# Nanobody design against a DUF721 domain-containing protein from Candidatus Terrybacteria

Target sequence: MGFLHLKQIIERERDAHPALREVGKIDGLRQAWETRGIALIPAPLQAHARSTVRLEAFRRECVVLRTEDASTAALLMMVRRDLLEVFRGHCPELSVRDVVIRHS

Starting nanobody, numbered sequentially along the chain: QVQLQESGGGLVQAGGSLRLSCAASGSISRILLMGWYRQAPGKEREFVAGITSVGIKFYADSVKGRFTISRDNDTVYLQMNSLKPEDTAVYYCAAELRRRSVYAPQPTYWGQGTQVTVSS

Backbone model:
Amino acid sequence: MGFLHLKQIIERERDAHPALREVGKIDGLRQAWETRGIALIPAPLQAHARSTVRLEAFRRECVVLRTEDASTAALLMMVRRDLLEVFRGHCPELSVRDVVIRHS
Amino acid sequence: QVQLQESGGGLVQAGGSLRLSCAASGSISRILLMGWYRQAPGKEREFVAGITSVGIKFYADSVKGRFTISRDNDTVYLQMNSLKPEDTAVYYCAAELRRRSVYAPQPTYWGQGTQVTVSS
């Protein structure tokens, strides 16, 4: 059984389990953040954002991004509408409603 | 669509100060970050300091505590204190604009550069 066949089996089991379906949703959103979402941050600040921002959760159709850095949180707020467009475009099946920025 | 007019460079002794100015005109409502980069001979251009459209300021570690960025309307200033010979470079004003769509390239506009020379 090849790698692609095993991958299909894993995905089917994931889709059949509520908890595993939630993990699959978060993985897609993290990929969107890591590829297109970070690119919305001004270029000199992207490396810092990559290391300090975490996609914490997807709940009630909201993507939750967390950072301990207040300046980074403010940057995320500045591009929140564009972040929402990124998540909606990358994961349209999730019907993302909003992006929530949490600063701890 | 954004024009940047720089001023304020020059020659100064180590320990001295300079103030750079950058006036932005054109389609300035979309500016997300405005600030300064520098490039010394034989080195890559590096970020120095920036200020966002909402006033959040950022500094490279090498200049923290010595340089201060500020904004008055469409003009950004870089106050450079306690200058060192390693601060010698061409300083470029830059403006990064919010993308028109998340799939479009990020627009970045550059000034022509102003020489800062710090003698020991």
């Amino acid at each position: 059984m090849g790698f692609l066949h095993l991958k299909q089996i894993i995905e089917r089991e994931r889709d059949a389990h509520p908890a595993l379906r939630e993990v699959g949703k978060i993985d897609g959103l993290r990929q969107a953040w890591e590829t297109r979402g970070i690119a919305l941050i001004p270029a000199p600040l992207q490396a810092h954002a990559r290391s300090t921002v975490r996609l914490e959760a997807f709940r009630r159709e909201c993507v939750v991004l967390r950072t301990e850095d207040a300046s980074t949180a403010a940057l995320l707020m500045m591009v929140r509408r564009d972040l929402l467009e990124v998540f909606r475009g990358h994961c349209p099946e999730l019907s993302v409603r909003d992006v929530v920025i949490r600063h701890s | 669509q954004v024009q940047l007019q720089e001023s304020g460079g020059g020659l100064v002794q180590a320990g001295g100060s300079l103030r750079l100015s950058c006036a932005a005109s054109g389609s300035i409502s979309r500016i997300l970050l405005m600030g300064w980069y520098r490039q010394a001979p034989g080195k890559e251009r590096e970020f120095v300091a920036g200020i966002t459209s909402v006033g959040i300021k950022f500094y490279a570690d090498s200049v923290k505590g010595r340089f201060t960025i500020s904004r008055d309307n469409d003009t950004v200033y870089l106050q450079m204190n306690s200058l060192k010979p390693e601060d010698t470079a061409v300083y470029y004003c830059a403006a990064e604009l919010r993308r028109r769509s998340v799939y479009a390239p990020q627009p970045t506009y550059w000034g022509q550069g102003t020489q800062v020379t710090v003698s020991s």

The structures and effects described here were computed, and remain predictions that no measurement has verified.

## CDR1 and the target's Pro42

Due to Leu32→Lys + Leu33→Glu, the predicted interaction was undermined relative to the starting design, which remained the template. Leu32 had rested against the target's Pro42 and Met78, and Leu33 against Pro42 and Pro44. The variant had no reliable pose, perhaps because these nonpolar surfaces could not compensate for burying charge.

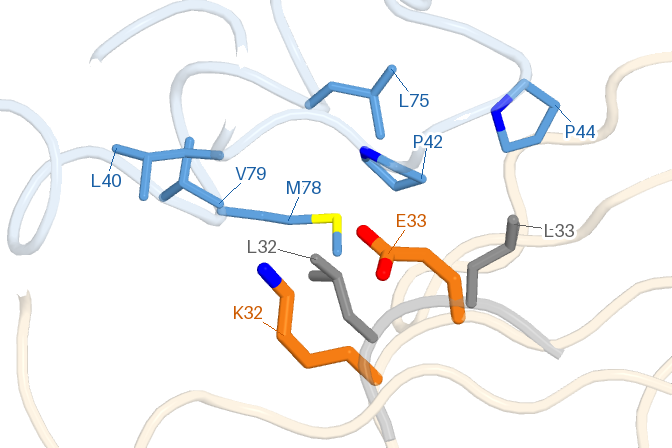
Leu32→Lys + Leu33→Glu on the template's pose near target Pro42, Pro44 and Met78, with old side chains gray, new ones orange and target residues blue. The close-ups each come from a single predicted structure, whose polar contacts are dashed; the text counts only contacts that most of the models share.

Once the Leu33→Pro + Thr52→Ser variant was modelled, the binder was expected to bind much more loosely, and no dependable pose emerged. Proline may have distorted the backbone facing the target's two prolines, while serine lacked the methyl group of Thr52, which had touched the target's Met78.

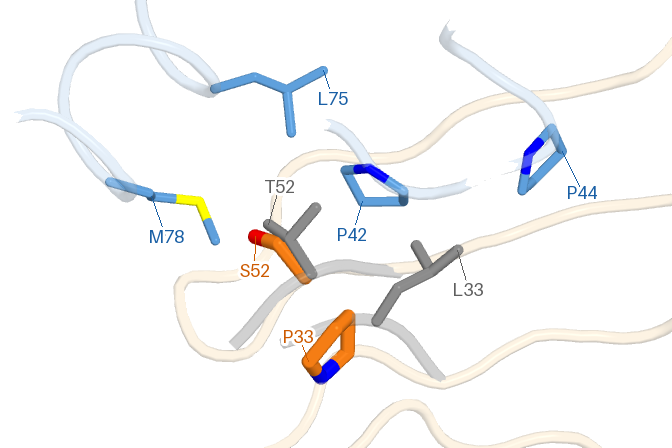
Leu33→Pro + Thr52→Ser on the template's pose near target Pro42, Pro44 and Met78.

## CDR2 and CDR3 along the target's helices

Following Arg99→His + Tyr103→Trp, the complex was predicted to be about equally stable, so the template was unchanged. His99 kept arginine's hydrogen bond to the target's Ala39 backbone and also touched Leu40. Trp103 retained tyrosine's contact with the target's Arg36 and reached Val86 and Gly89, without evident net benefit.

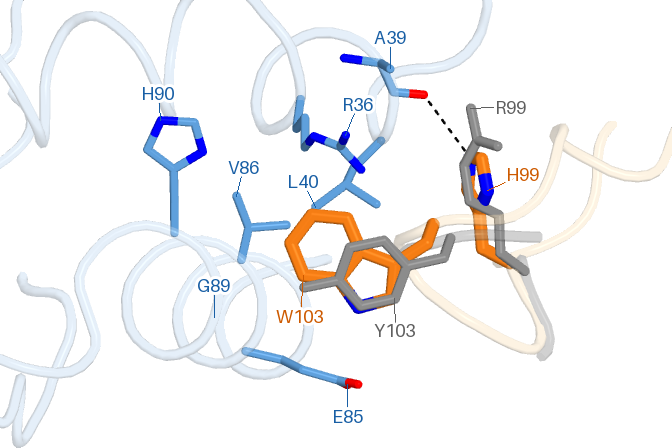
Arg99→His + Tyr103→Trp near target Arg36, Ala39, Leu40, Val86 and Gly89.

Once Val54→Ala + Ile56→Val was introduced, the nanobody became a tighter binder in the model, and this variant became the template. Ala54 still met the target's Met78, while Val56 kept Ser71 but gave up Ala74. The binder's Leu33 and Phe47 gained contact with the target's Leu45, suggesting that the smaller CDR2 side chains let the surfaces settle together.

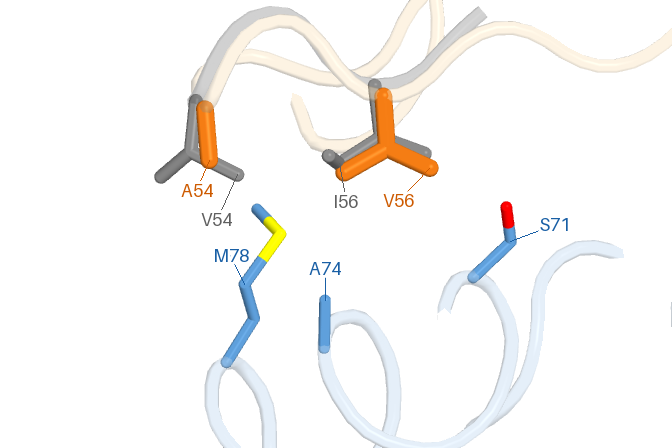
Val54→Ala + Ile56→Val near target Ser71, Ala74 and Met78.

The Ala54→Tyr + Arg99→Leu variant was thought to leave the binder far less able to bind. Tyr54 still touched the target's Met78, and Leu99 exchanged the Ala39 hydrogen bond for contact with Leu40. The binder's Leu32 and Phe58 gained the target's Leu75, but its Glu96 lost a hydrogen bond to the Ala43 backbone. Tyrosine may have been too bulky, though its effect was not isolated.

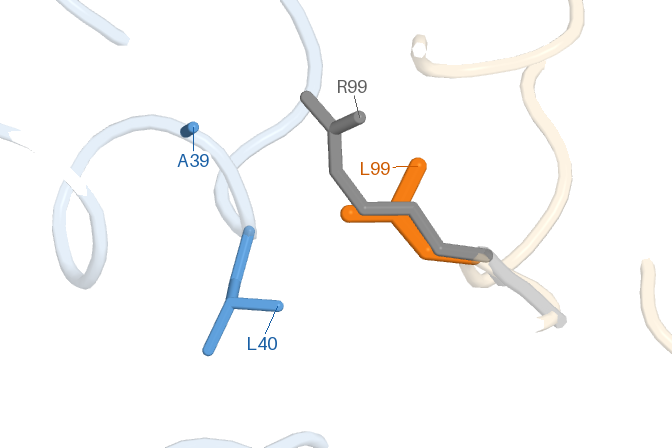
Arg99→Leu near target Ala39 and Leu40.

Due to Arg99→Pro + Val102→Pro, the computed interaction was reinforced, and both prolines entered the template. Pro99 made no lasting contact, and Glu96 again lost its hydrogen bond, so neither old bond appeared essential. Pro102 kept valine's contacts with the target's Asp82, Glu85 and Val86, left Leu40, and hydrogen-bonded through its backbone to Arg36. The binder's Gln106 gained the target's Pro42 and a hydrogen bond to the Ile41 backbone, while Phe58 reached Leu75. The prolines may have held CDR3 in a better-fitting shape.

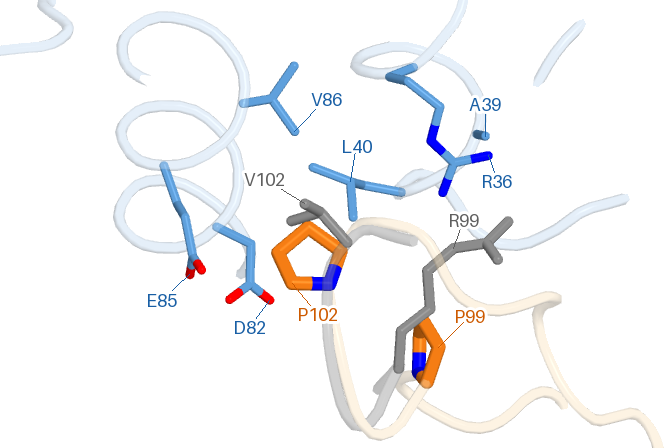
Arg99→Pro + Val102→Pro near target Arg36, Ala39, Asp82, Glu85 and Val86.

## Around the target's Leu45

Once the Leu33→Lys variant was modelled, the binder was predicted to bind far more loosely and lacked a credible pose. Leucine had covered the target's Pro42, Pro44 and Leu45. This single substitution suggested that the hydrophobic patch could not accommodate a charge.

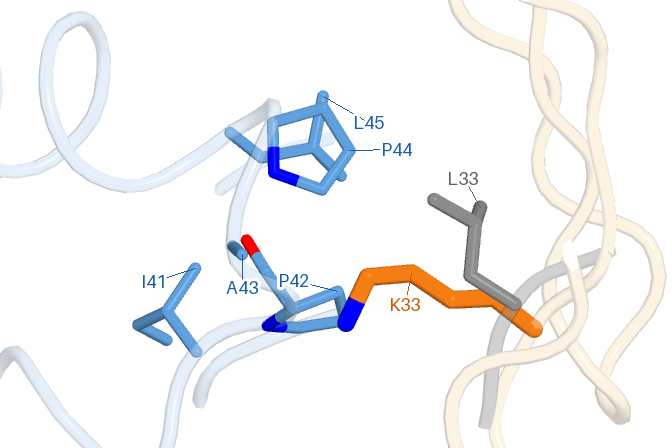
Leu33→Lys on the template's pose near target Pro42, Pro44 and Leu45.

Following Phe58→Lys, the modelled complex was much less stable, with no trustworthy pose. The ring had spanned the target's Leu45, Ser71 and Leu75, a largely nonpolar surface that a narrow, charged chain presumably covered poorly.

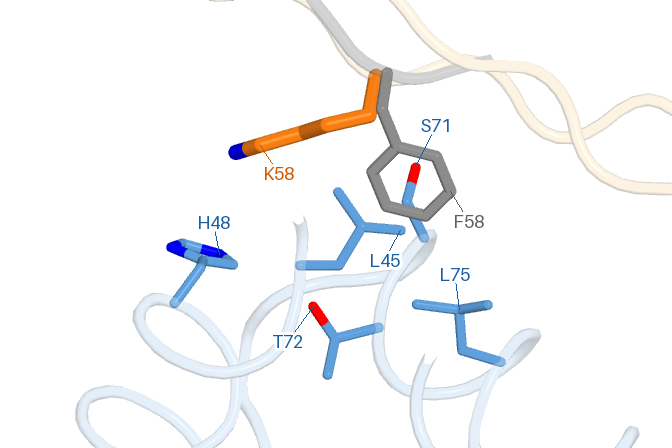
Phe58→Lys on the template's pose near target Leu45, Ser71 and Leu75.

Once Phe58→Leu + Arg98→His was introduced, the nanobody became a much weaker predicted binder, and its pose was again uncertain. Leucine preserved hydrophobicity but not the ring's breadth. Histidine was probably too short and too weakly charged to replace Arg98, which had formed a salt bridge with the target's Asp82 and a hydrogen bond to the Met78 backbone. Either change could have been responsible.

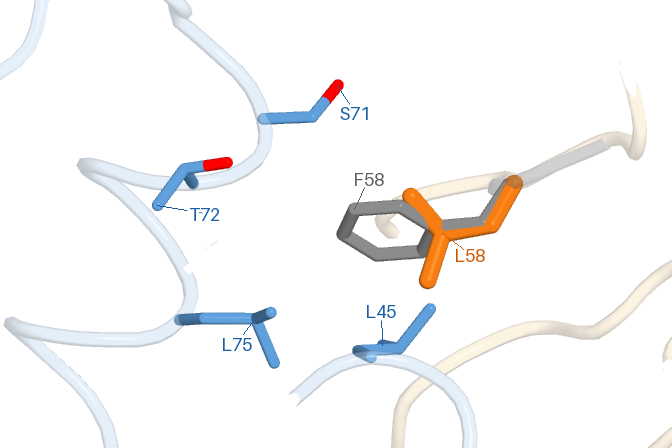
Phe58→Leu on the template's pose near target Leu45, Ser71 and Leu75.

## CDR3 and CDR1 around the target's Ile41 and Pro42

The Pro102→Val + Gln106→Glu variant was thought to leave the binder about as able to bind, and was not retained. Val102 traded the hydrogen bond with the target's Arg36 for contact with Leu40. Gln106 had touched the target's Pro42 and hydrogen-bonded to the backbone of Ala39, Ile41 and Ala43, whereas glutamate held no persistent contact. The contacts did not explain why these losses cost so little.

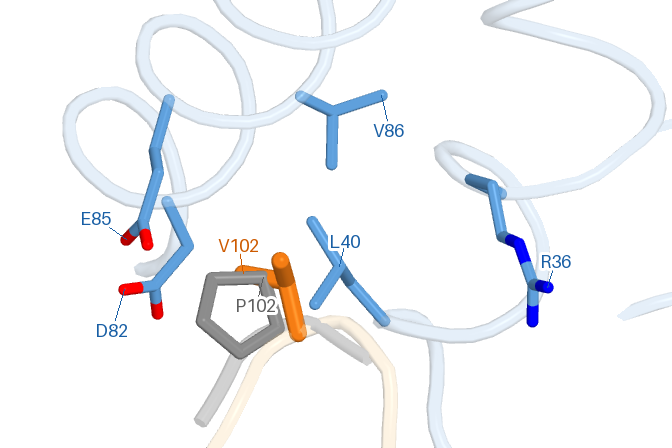
Pro102→Val near target Arg36, Leu40, Asp82, Glu85 and Val86.

Due to Glu96→His, the predicted interaction was reinforced, and histidine joined the template. Both residues lay against the target's Pro42 and Pro44, so no new contact accounted for the gain. A largely neutral ring plausibly suited the prolines better than a carboxylate that had lost its hydrogen bond.

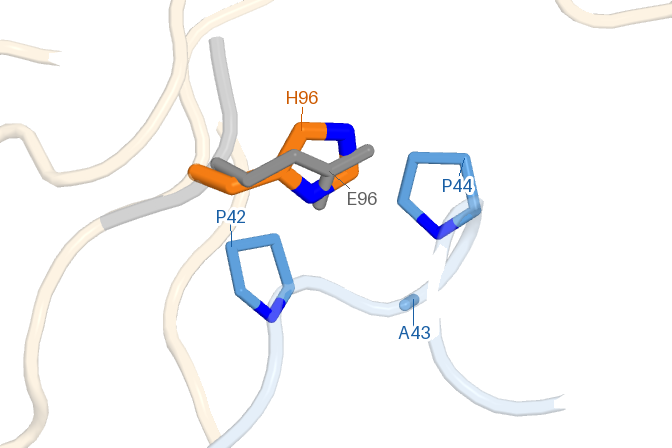
Glu96→His near target Pro42, Ala43 and Pro44.

Once the Leu33→Met + Lys57→Ser variant was modelled, the binder was expected to bind roughly as before, and the template stood. Met33 kept the target's Pro42 and Leu45 but not Pro44, while position 57 only grazed Ser71 in either form. The binder's Leu32 and Pro102 gained the target's Leu75 and Val86, respectively, and Gln106 lost its bond to Ile41. Another flexible hydrophobic side chain thus seemed acceptable at position 33.

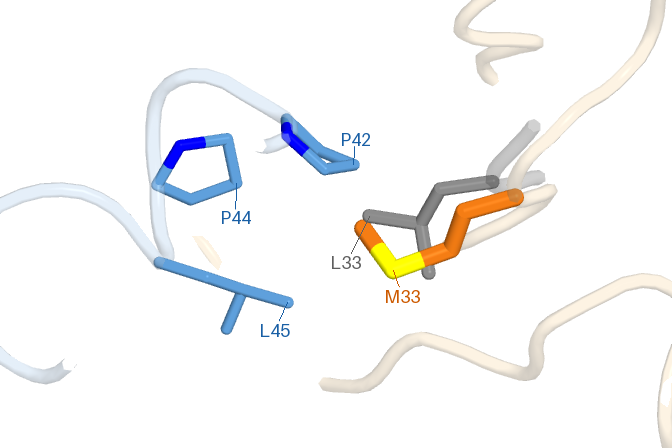
Leu33→Met near target Pro42, Pro44 and Leu45.

## The CDR2 face and the CDR3 tip

Following Phe58→Asn + His96→Met, the complex was predicted to be far less stable. Met96 preserved contact with the target's two prolines, but Asn58 kept only Leu45, losing Ser71 and Leu75. The binder's Tyr37 came away from the target's Pro44, and Thr52 and Ala54 from Met78. Despite added CDR3 contact with the target's Asp82 and Val86, the CDR2 face appeared to have loosened.

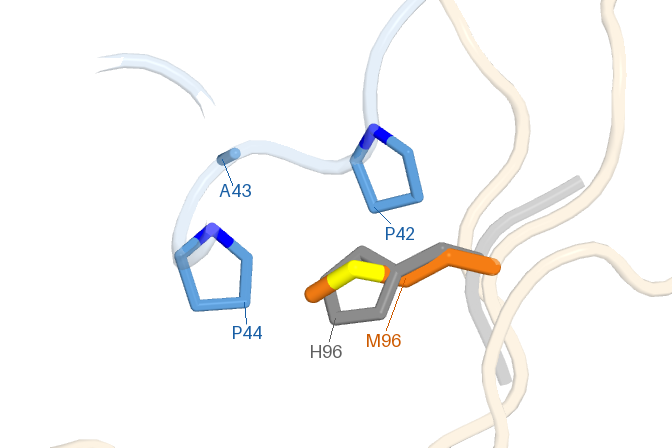
His96→Met near target Pro42, Ala43 and Pro44.

Once Phe58→Ile + Arg98→Ala was introduced, the nanobody became a much weaker binder in the model. Ile58 reached only the target's Leu45. Ala98 merely brushed Val79, forfeiting the Asp82 salt bridge and the Met78 hydrogen bond, and the binder's Thr52 and Ala54 also left Met78. The two substitutions could not be judged separately.

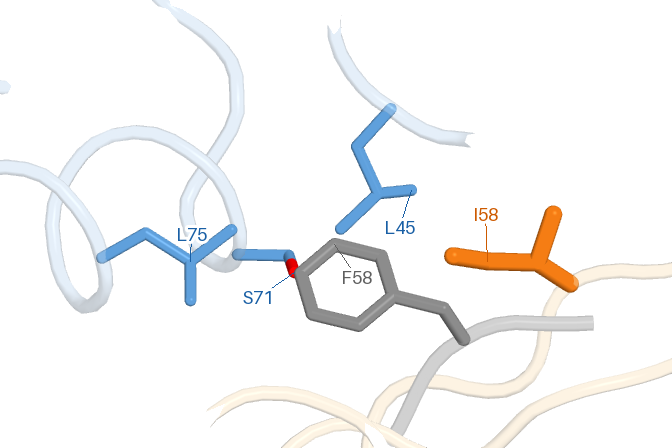
Phe58→Ile near target Leu45, Ser71 and Leu75.

The Phe58→Pro variant was thought to leave the binder less able to bind. Proline retained the target's Leu45 but not Ser71 or Leu75, while the binder's Leu33 lost Leu45 and Tyr37 lost Pro44. The phenyl ring therefore seemed to support neighboring contacts as well as its own.

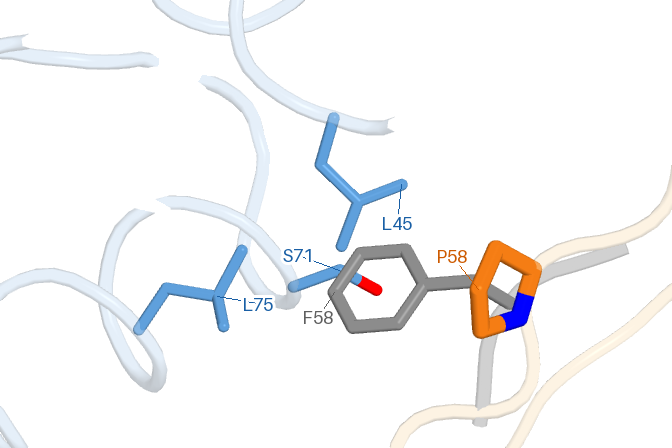
Phe58→Pro near target Leu45, Ser71 and Leu75.

Due to Phe58→Lys + Pro102→Phe, the computed interaction was severely undermined. Lys58 touched only the target's Leu45. Phe102 lay against Glu85 and Val86, giving up Asp82 and the Arg36 hydrogen bond, and the binder's Tyr37, Thr52 and Ala54 lost their contacts. Lys58 alone had already been very damaging in the model, so the effect of Phe102 remained unclear.

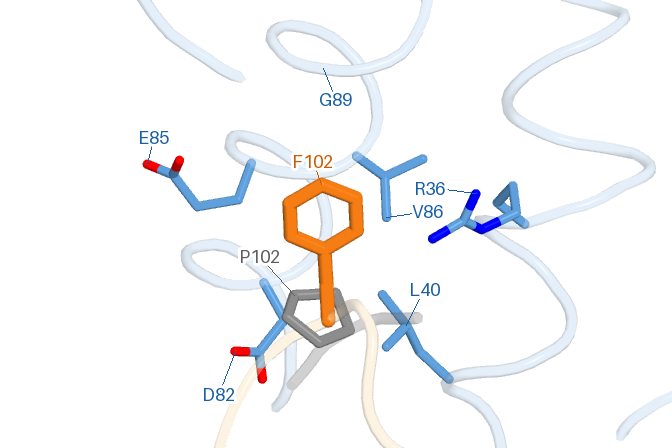
Pro102→Phe near target Arg36, Asp82, Glu85 and Val86.

Once the Ser53→Pro + Tyr103→Lys variant was modelled, the binder was predicted to bind much as before, and neither substitution was kept. Pro53, like serine, scarcely reached the target's Met78, and Lys103 took over tyrosine's contact with Arg36. The binder's Ala54 lost Met78, and Pro102 shifted from Asp82 and Glu85 to Val86. Positions 53 and 103 appeared permissive.

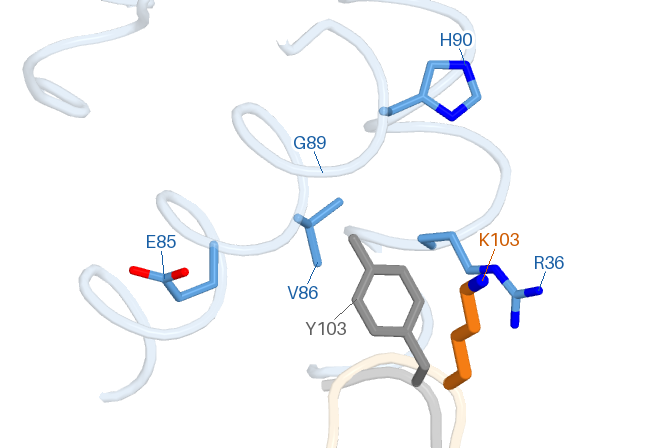
Tyr103→Lys near target Arg36, Glu85 and Val86.

## The whole interface

The best design carried Val54→Ala + Ile56→Val + Glu96→His + Arg99→Pro + Val102→Pro. It had a confidently modelled interface and was predicted to bind far better than the starting nanobody.

Final sequence: QVQLQESGGGLVQAGGSLRLSCAASGSISRILLMGWYRQAPGKEREFVAGITSAGVKFYADSVKGRFTISRDNDTVYLQMNSLKPEDTAVYYCAAHLRPRSPYAPQPTYWGQGTQVTVSS

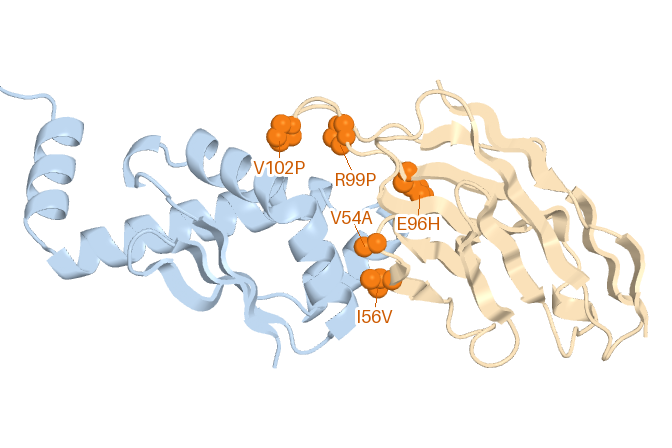
The final complex, with the target pale blue, the binder pale orange and side chains differing from the start as orange spheres.

The predictions favored nonpolar coverage of the target's Pro42, Pro44, Leu45 and Leu75. That meant leucine or methionine at binder position 33, histidine over glutamate at 96, and above all phenylalanine at 58, where every replacement tried came with weaker predicted binding. They also favored small side chains at 54 and 56, facing the target's Met78 and Ser71, and prolines at 99 and 102, although each pair was supported only jointly.

Keeping the binder's Arg98 against the target's Asp82 and Met78 backbone looked prudent, but it was only ever changed alongside Phe58. Binder positions 53, 57, 103 and 106 seemed more tolerant. The changes to avoid, according to the predictions, were charge at 33 and loss of the ring at 58, and possibly proline at 33 or bulk at 54.